A helical surface offers a binder few deep pockets, and on this one hydrophobic side chains lie among acids and bases. The chemical problem is to cover the greasy parts without burying an unpaired charge or bringing like charges together. The target is a four helix bundle protein from Bacteroidota, possibly one domain of a larger chain, and the binder is a nanobody of 115 residues. All structures and binding effects here are computed predictions, and experiments might show otherwise.

Target sequence: MKGSENIIVKLTFDFALEIINYCETLEANKRFVIANQLLKSGTSIGTNVREAQNAESKKDFIHKFKIAAKEIEETIYWLDLCHFSKSYPDCSHLKTQIQPITKIIKI

Starting nanobody: QVQLVESGGGLVQAGGSLRLSCAASGFTISSYVMYWYRQAPGKEREWVAAIVPKDGEAEYADSVKGRFTISRDNAKNTVYLQMNSLKPEDTAVYYCYVGSGRSYWGQGTQVTVSA

Predicted complex (target, then binder):
Amino acid sequence: MKGSENIIVKLTFDFALEIINYCETLEANKRFVIANQLLKSGTSIGTNVREAQNAESKKDFIHKFKIAAKEIEETIYWLDLCHFSKSYPDCSHLKTQIQPITKIIKI
Amino acid sequence: QVQLVESGGGLVQAGGSLRLSCAASGFTISSYVMYWYRQAPGKEREWVAAIVPKDGEAEYADSVKGRFTISRDNAKNTVYLQMNSLKPEDTAVYYCYVGSGRSYWGQGTQVTVSA
Repeated sequence: MKGSENIIVKLTFDFALEIINYCETLEANKRFVIANQLLKSGTSIGTNVREAQNAESKKDFIHKFKIAAKEIEETIYWLDLCHFSKSYPDCSHLKTQIQPITKIIKI
Repeated sequence: QVQLVESGGGLVQAGGSLRLSCAASGFTISSYVMYWYRQAPGKEREWVAAIVPKDGEAEYADSVKGRFTISRDNAKNTVYLQMNSLKPEDTAVYYCYVGSGRSYWGQGTQVTVSA
């Protein structure tokens, strides 16, 4: 599904930019530890999807997408922590923006 | 300044069709992924469709695949959502969205599908 693979690369890149912006807000609020974890997991979704485009086998391709799915779950966890923590900046837009990625990367 | 203005919503009977428009200003849609989302009363906002730059490749939520079509007219700087075979569960406020560091939501347009 060539078209679907290309769109997921663009969607995950789009999401990674929003993650960067939110993490800069967290750093401005001195939330350095959470910002570092969220940045890593949130941008790793896209890096694994991009690596899958150059997979050497079908098994490698599936493996990269399984890693991306794991990073999605970790990212959702960090976003939930930010959402339910008092005085953390609002992240509801990120919880909404991850939806297309989650739905396309079904395992 | 960025604006997204949705239009074309309304009341329609089940099985009917509507075409939503999202007129963009303050940026050129041709370089951005454009999205449609919807929100029914008491529910979380949910993704409906996305269209990427250049090729116009699109993806859809499973619940609308085959019934809805996202498209754009770069000359008019406008994104469309053609909604066919509408069902009561499609009732929601429909929002246009642009990401890529812009993170802007339109004000929404109400779609109501009666049985």

Residues are numbered sequentially along each chain, without an antibody scheme. In the starting model, the binder's CDR2 lies against target Ile7 and Lys10, while framework Tyr37, Trp47 and Trp105 cover target Thr96, Pro100 and Lys103. CDR3 hydrogen bonds to target Asp14, Glu18 and Gln97. Each candidate is made from the best design so far, called the reference, and compared with it.

## Candidate 1: position 103

The serine 103 to aspartate variant is predicted to perform far worse against the target than the reference. The CDR3 serine hydrogen bonds to target Glu18, and the variant has no reliable pose. A carboxylate replacing that hydroxyl would probably repel the glutamate.

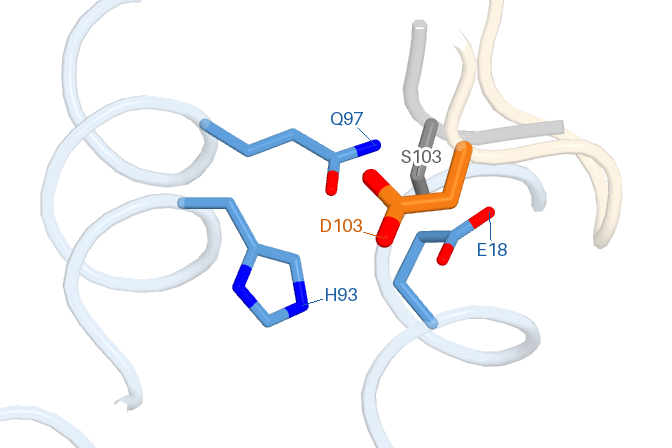
Serine 103 to aspartate near target Glu18, His93 and Gln97, with the old side chain gray, the new one orange and target residues blue. In every panel, a dashed line is a polar contact in that particular model; only those that persist from model to model count as bonds in the text.

## Candidate 2: position 97

After tyrosine 97 to asparagine, the binder is expected to show a large loss in affinity. This CDR3 tyrosine both hydrogen bonds to and rests against target Gln97. With asparagine the complex cannot be modelled with confidence, perhaps because the shorter amide lacks the ring's reach and surface.

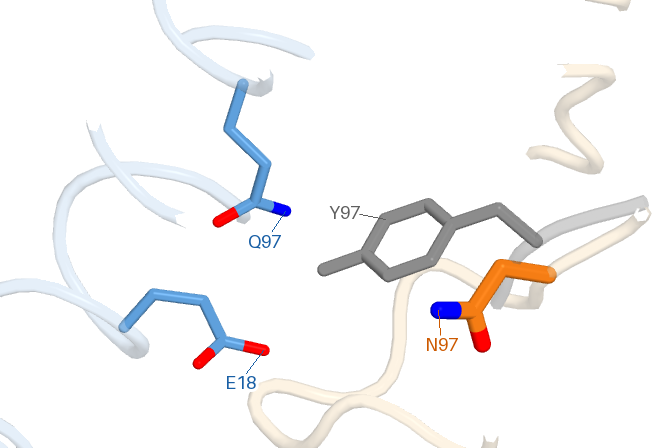
Tyrosine 97 to asparagine near target Glu18 and Gln97.

## Candidate 3: position 97

Predicted binding strength for tyrosine 97 to glycine is far lower than for the reference. Glycine has no side chain to meet target Gln97, and again no dependable pose emerges. Both substitutions suggest that the tyrosine's bulk matters.

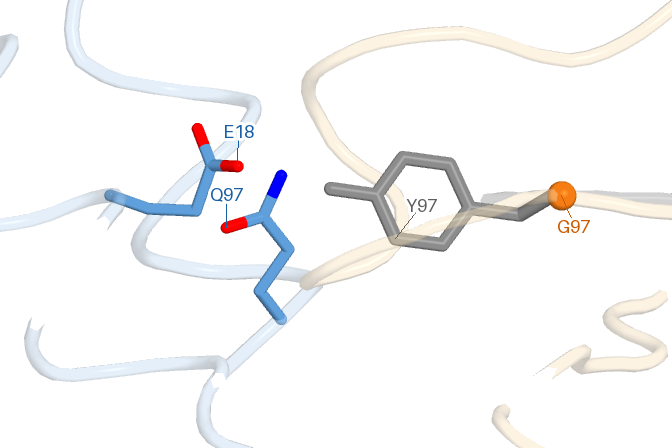
Tyrosine 97 to glycine, overlaid on the earlier pose, near target Glu18 and Gln97.

## Candidate 4: position 99

With glycine 99 to alanine, the computed verdict on binding is an improvement. The CDR3 glycine only grazes target Asp14 and Glu18, whereas alanine packs against target Gln97.

Other contacts shift too. Binder Tyr35 trades its hydrogen bond to target Asp14 for packing on Pro100, binder Tyr97 moves from target Gln97 to Thr96, and binder Glu57 gains a hydrogen bond to the backbone of target Ile7. The methyl group may fill a small gap and restrain the loop, favoring this new seating. This candidate becomes the reference.

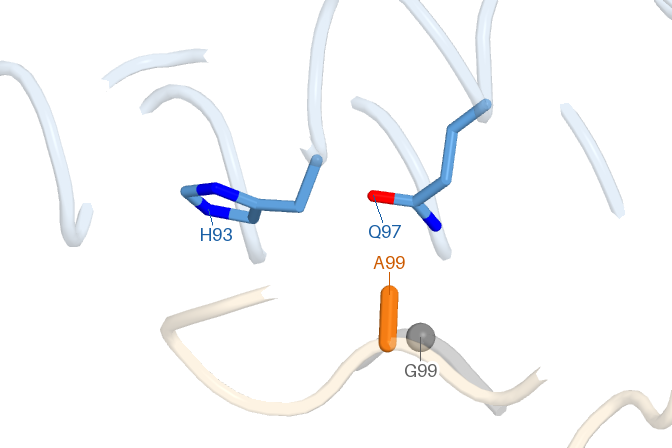
Glycine 99 to alanine near target His93 and Gln97, with the old binder overlaid on the new pose.

## Candidate 5: position 100

Introduced into the reference, serine 100 to leucine produces no net change in predicted binding. In the new seating, either side chain at this CDR3 position just brushes target Glu18, so leucine apparently finds little to bury. Binder Trp47 loses a backbone hydrogen bond to target Gln99, and binder Glu57 leaves target Asn6, without evident cost. The mutation is not kept.

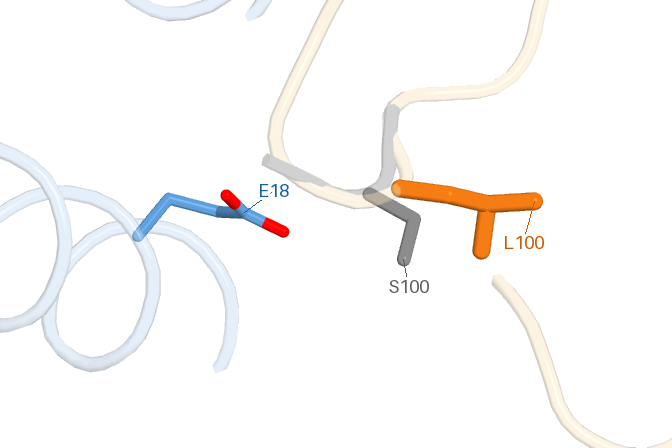
Serine 100 to leucine near target Glu18.

## Candidate 6: position 35

The tyrosine 35 to arginine variant performs far worse than the reference in the prediction. The CDR1 ring lies on target Pro100, and arginine yields no trustworthy pose. A flexible, charged side chain is probably a poor substitute against the nonpolar proline ring.

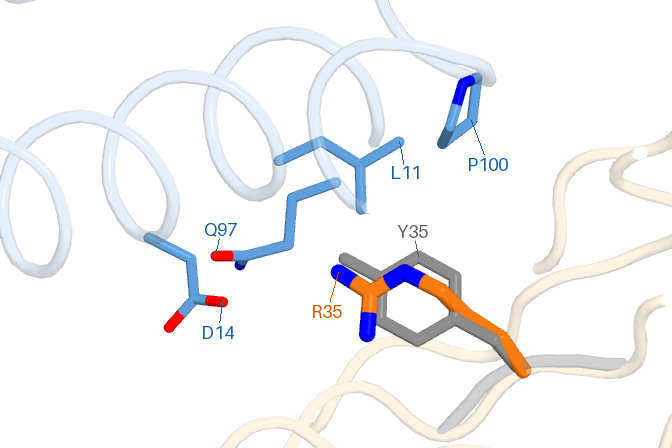
Tyrosine 35 to arginine, overlaid on the earlier pose, near target Leu11, Asp14, Gln97 and Pro100.

## Candidate 7: position 103

After serine 103 to aspartate, now on the Ala99 background, the binder is expected to lose much of its affinity. Here the serine packs against target His93, and the variant again has no reliable placement. Extra negative charge may be hard to accommodate in this binder, given the acidic residues on the target.

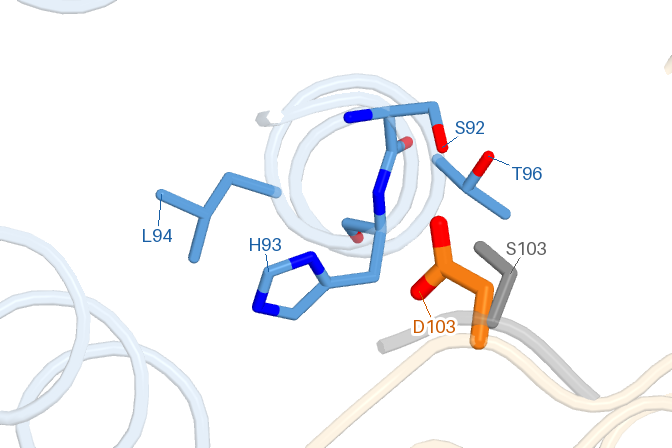
Serine 103 to aspartate, overlaid on the earlier pose, near target Ser92, His93, Leu94 and Thr96.

## Candidate 8: positions 33, 102 and 103

With valine 33 to aspartate, arginine 102 to lysine and serine 103 to asparagine together, predicted binding is far weaker than for the reference. In the reference, Val33 of CDR1 packs on target Leu11, Arg102 skims target His93, and Ser103 rests against that histidine. The variant cannot be placed with confidence. Putting a charge against leucine is a plausible cause, but no mutation is isolated here.

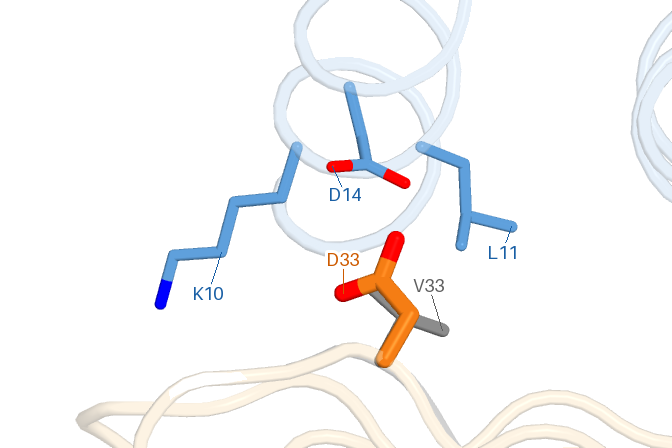
Valine 33 to aspartate, overlaid on the earlier pose, near target Lys10, Leu11 and Asp14.

## Candidate 9: position 35

For tyrosine 35 to glutamine, the modelled verdict is worsened binding. Where tyrosine packs on target Pro100, glutamine makes only glancing contact with it and with Leu11. Binder Tyr97 regains target Gln97, but binder Val52, Glu57 and Ser103 lose contacts with target Lys10, Ile7 and His93, respectively. As with arginine, the likely problem is the missing flat ring.

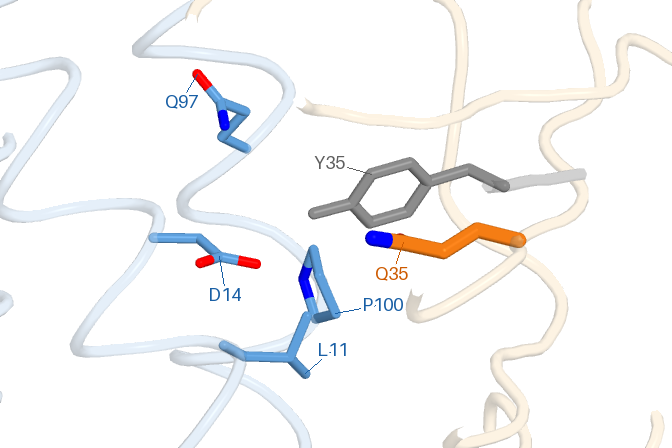
Tyrosine 35 to glutamine near target Leu11, Asp14, Gln97 and Pro100.

## Candidate 10: positions 32, 100 and 103

Introduced together, tyrosine 32 to arginine, serine 100 to leucine and serine 103 to aspartate produce a gain in predicted binding. Asp103 keeps the packing on target His93 and adds a hydrogen bond to its backbone. It also packs on and hydrogen bonds to target Ser92, despite the like charge of target Asp90 nearby. Leu100 still only brushes target Glu18, and neither residue at CDR1 position 32 makes a steady contact. Elsewhere, binder Val52 gains target Leu11, while binder Asp62 loses a salt bridge to target Lys106.

Alone, the leucine is neutral and the aspartate strongly unfavorable, so context matters. Arg32 may offset the added negative charge, but it is never tested by itself. All three mutations pass into the new reference.

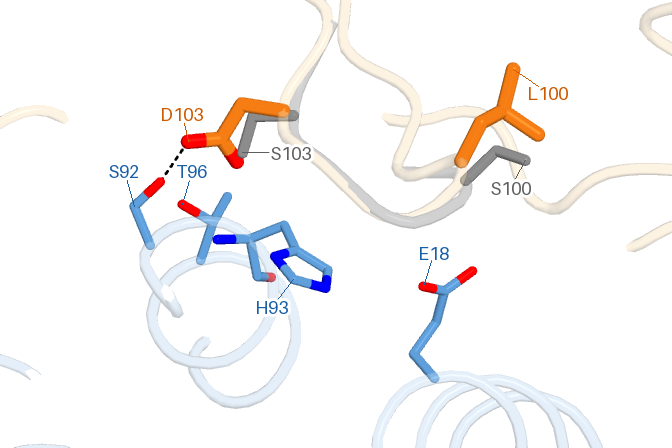
Serine 103 to aspartate and serine 100 to leucine near target Glu18, Ser92, His93 and Thr96.

## Candidate 11: position 103

The aspartate 103 to tyrosine variant is predicted to perform far worse than the reference. The aspartate fits closely against target Ser92 and His93, and tyrosine gives no credible pose. The ring is probably too large for that space.

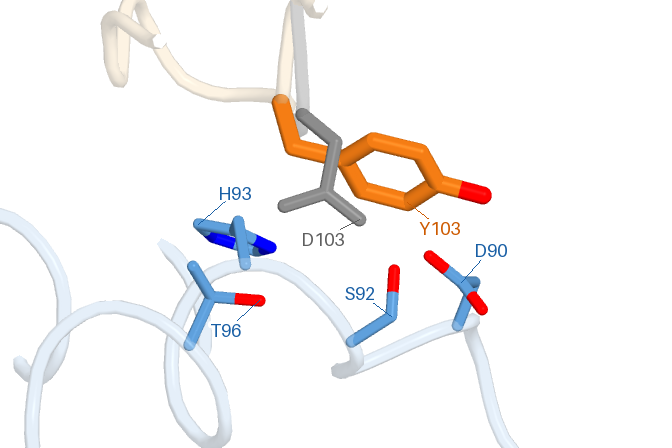
Aspartate 103 to tyrosine, overlaid on the earlier pose, near target Asp90, Ser92, His93 and Thr96.

## Candidate 12: position 103

After aspartate 103 to serine, the binder is expected to match the reference in affinity. Serine keeps the packing on target His93 and the hydrogen bond to its backbone, giving up both the Ser92 contacts and the proximity to Asp90. Binder Tyr97 also loses a hydrogen bond to the backbone of target His93. The aspartate thus seems unnecessary for the earlier gain, which points indirectly to Arg32, alone or with Leu100. The reference retains Asp103.

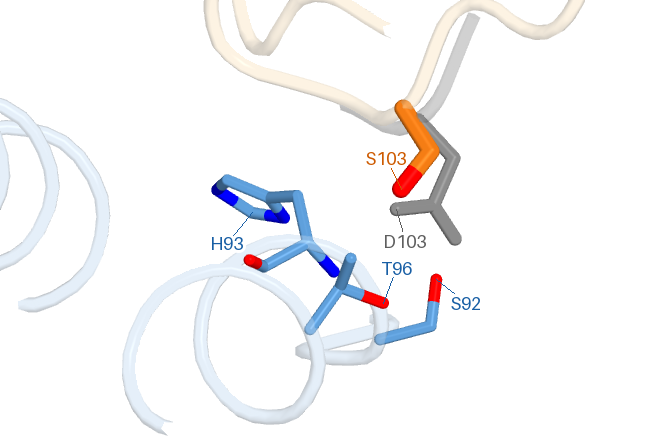
Aspartate 103 to serine near target Ser92, His93 and Thr96.

## Candidate 13: position 101

Computed binding strength for glycine 101 to asparagine is level with the reference. The backbone hydrogen bond from this CDR3 position to target Glu18 survives, and the new amide packs on and hydrogen bonds to target Asn21. Those additions may merely replace interactions with water. Glycine stays.

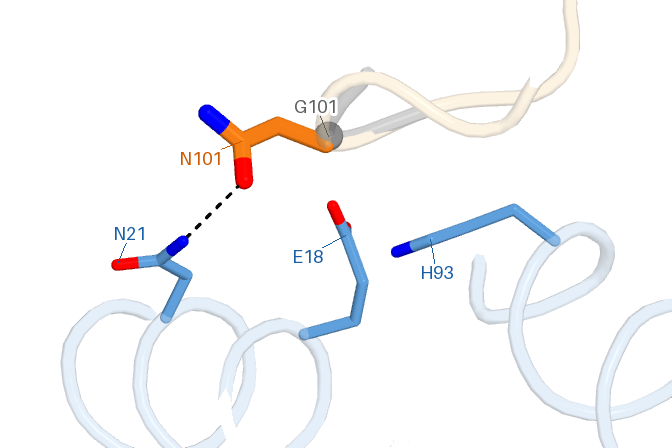
Glycine 101 to asparagine near target Glu18, Asn21 and His93.

## Candidate 14: position 101

With glycine 101 to aspartate, the predicted verdict is much worsened binding. The position loses its backbone hydrogen bond to target Glu18 and holds no stable contact. Binder Val33, Val52 and Tyr97 also let go of target Asp14, Leu11 and His93, respectively. Since the similarly sized asparagine is tolerated, repulsion from Glu18 is the likely cause.

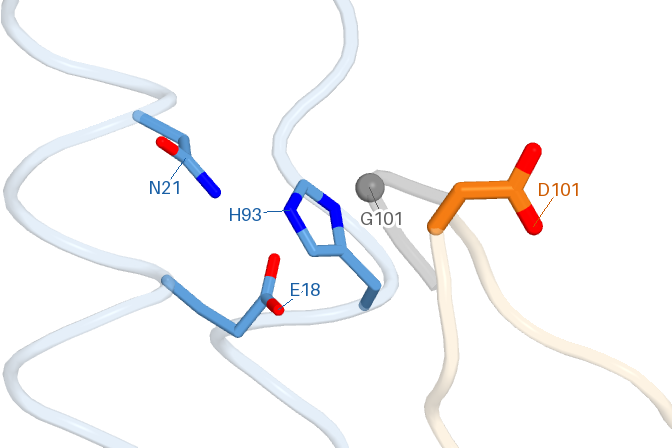
Glycine 101 to aspartate near target Glu18, Asn21 and His93.

## Candidate 15: position 97

Introduced into the current reference, tyrosine 97 to asparagine produces a large loss in predicted binding. Tyrosine now packs on target Thr96 and hydrogen bonds to the His93 backbone, and asparagine sustains neither contact. Binder Asp103 shifts toward target Thr96, while binder Val52 and Ala99 lose target Leu11 and Gln97. The long aromatic side chain appears to matter in both seatings.

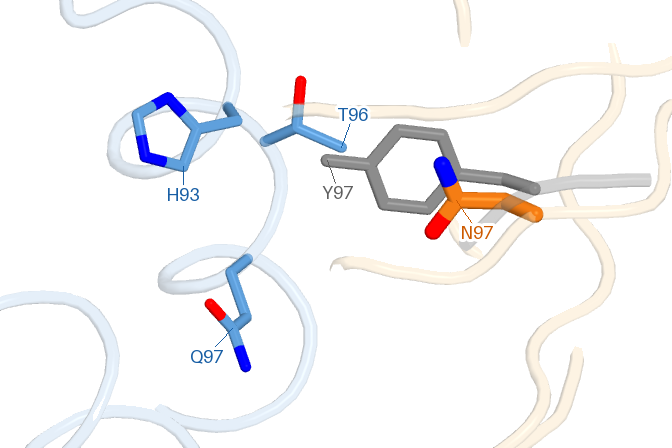
Tyrosine 97 to asparagine near target His93, Thr96 and Gln97.

## Candidate 16: position 103

The aspartate 103 to histidine variant performs far worse than the reference in the model. No dependable pose replaces the fit against target Ser92 and His93. Since serine is accepted on this background and neither ring is, size seems a likelier explanation than lost charge.

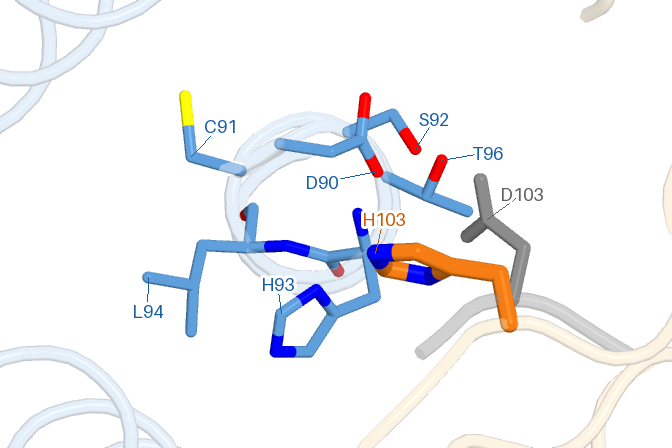
Aspartate 103 to histidine, overlaid on the earlier pose, near target Asp90, Ser92, His93 and Thr96.

## Candidate 17: position 102

After arginine 102 to histidine, the binder is expected to show a loss in affinity. Both CDR3 side chains only skim target His93, and binder Asp103 even gains a hydrogen bond to target Thr96, so the contacts do not explain the result. Losing positive charge near an acidic surface is one possibility.

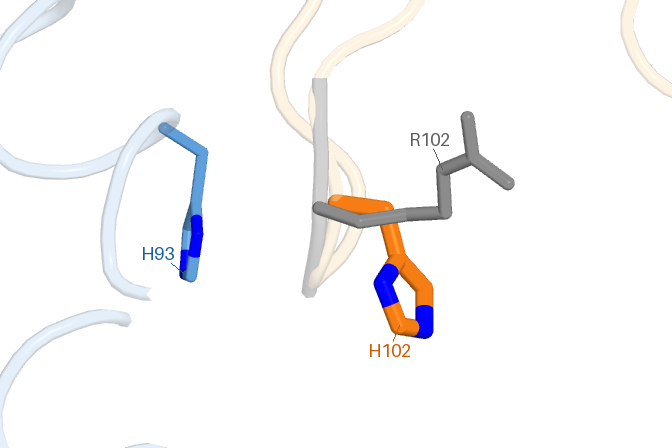
Arginine 102 to histidine near target His93.

## Candidate 18: position 53

Predicted binding strength for proline 53 to leucine is higher than for the reference. The CDR2 proline grazes target Lys10, and leucine makes no lasting contact. Binder Glu57 gains packing on target Ile7, while binder Val52 loses target Leu11. These changes do not clearly explain the gain, though removing the proline may let the loop settle differently. The mutation is kept.

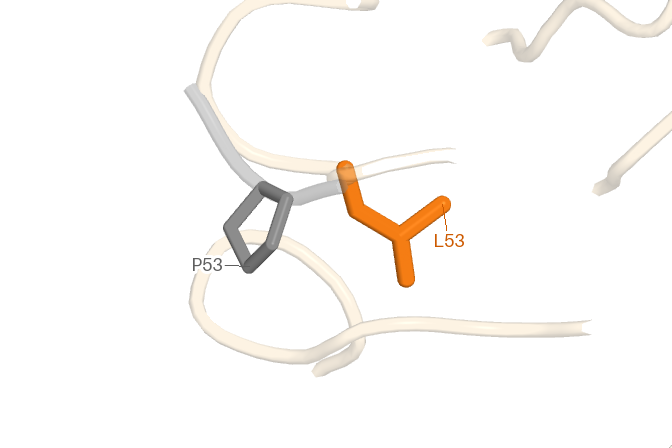
Proline 53 to leucine, with no target residue close enough to be drawn.

## What the target asks of a binder

The best design is candidate 18, which carries Arg32, Leu53, Ala99, Leu100 and Asp103. It is predicted to bind far better than the starting nanobody, and its interface is modelled with confidence.

Final sequence: QVQLVESGGGLVQAGGSLRLSCAASGFTISSRVMYWYRQAPGKEREWVAAIVLKDGEAEYADSVKGRFTISRDNAKNTVYLQMNSLKPEDTAVYYCYVALGRDYWGQGTQVTVSA

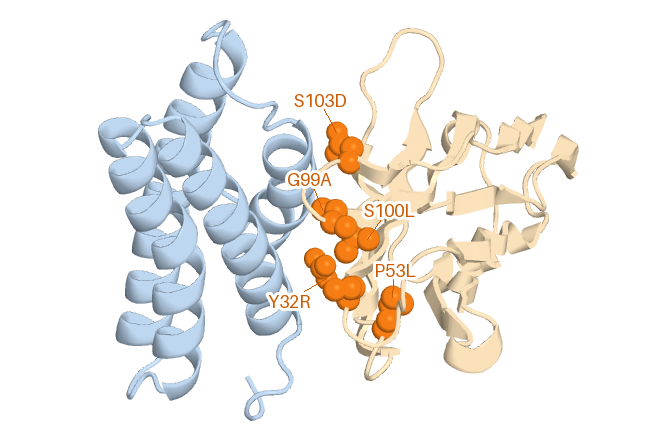
The final complex, with the target pale blue, the binder pale orange and side chains that differ from the start as orange spheres.

The predictions favor an aromatic center. Binder Tyr35 covers target Pro100, and binder Tyr97 spans target Thr96 and the His93 backbone; every replacement tried at either position weakens predicted binding. Framework Tyr37, Trp47 and Trp105 extend this surface over target Thr96, Pro100, Lys103 and Ile104, while binder Val33 and Val52 cover target Leu11 and Ile7, though these roles are not tested individually.

Around that center, the final model pairs opposite charges. Binder Arg32 now forms salt bridges with target Asp14 and Glu18, and binder Asp55 and Glu57 with target Lys10.

In CDR3, the predictions favor alanine over glycine at 99, where it finally rests on target Glu18, and arginine over histidine at 102. Position 100 accepts serine or leucine, and 101 accepts glycine or asparagine, both keeping the backbone bond to target Glu18. Position 103 suits a small polar residue, with aspartate tolerated only alongside Arg32 and Leu100. In CDR2, leucine is preferred to proline at 53. The changes to avoid, by these predictions, are removing either central tyrosine, putting a bulky ring at 103, and placing a carboxylate against target Glu18.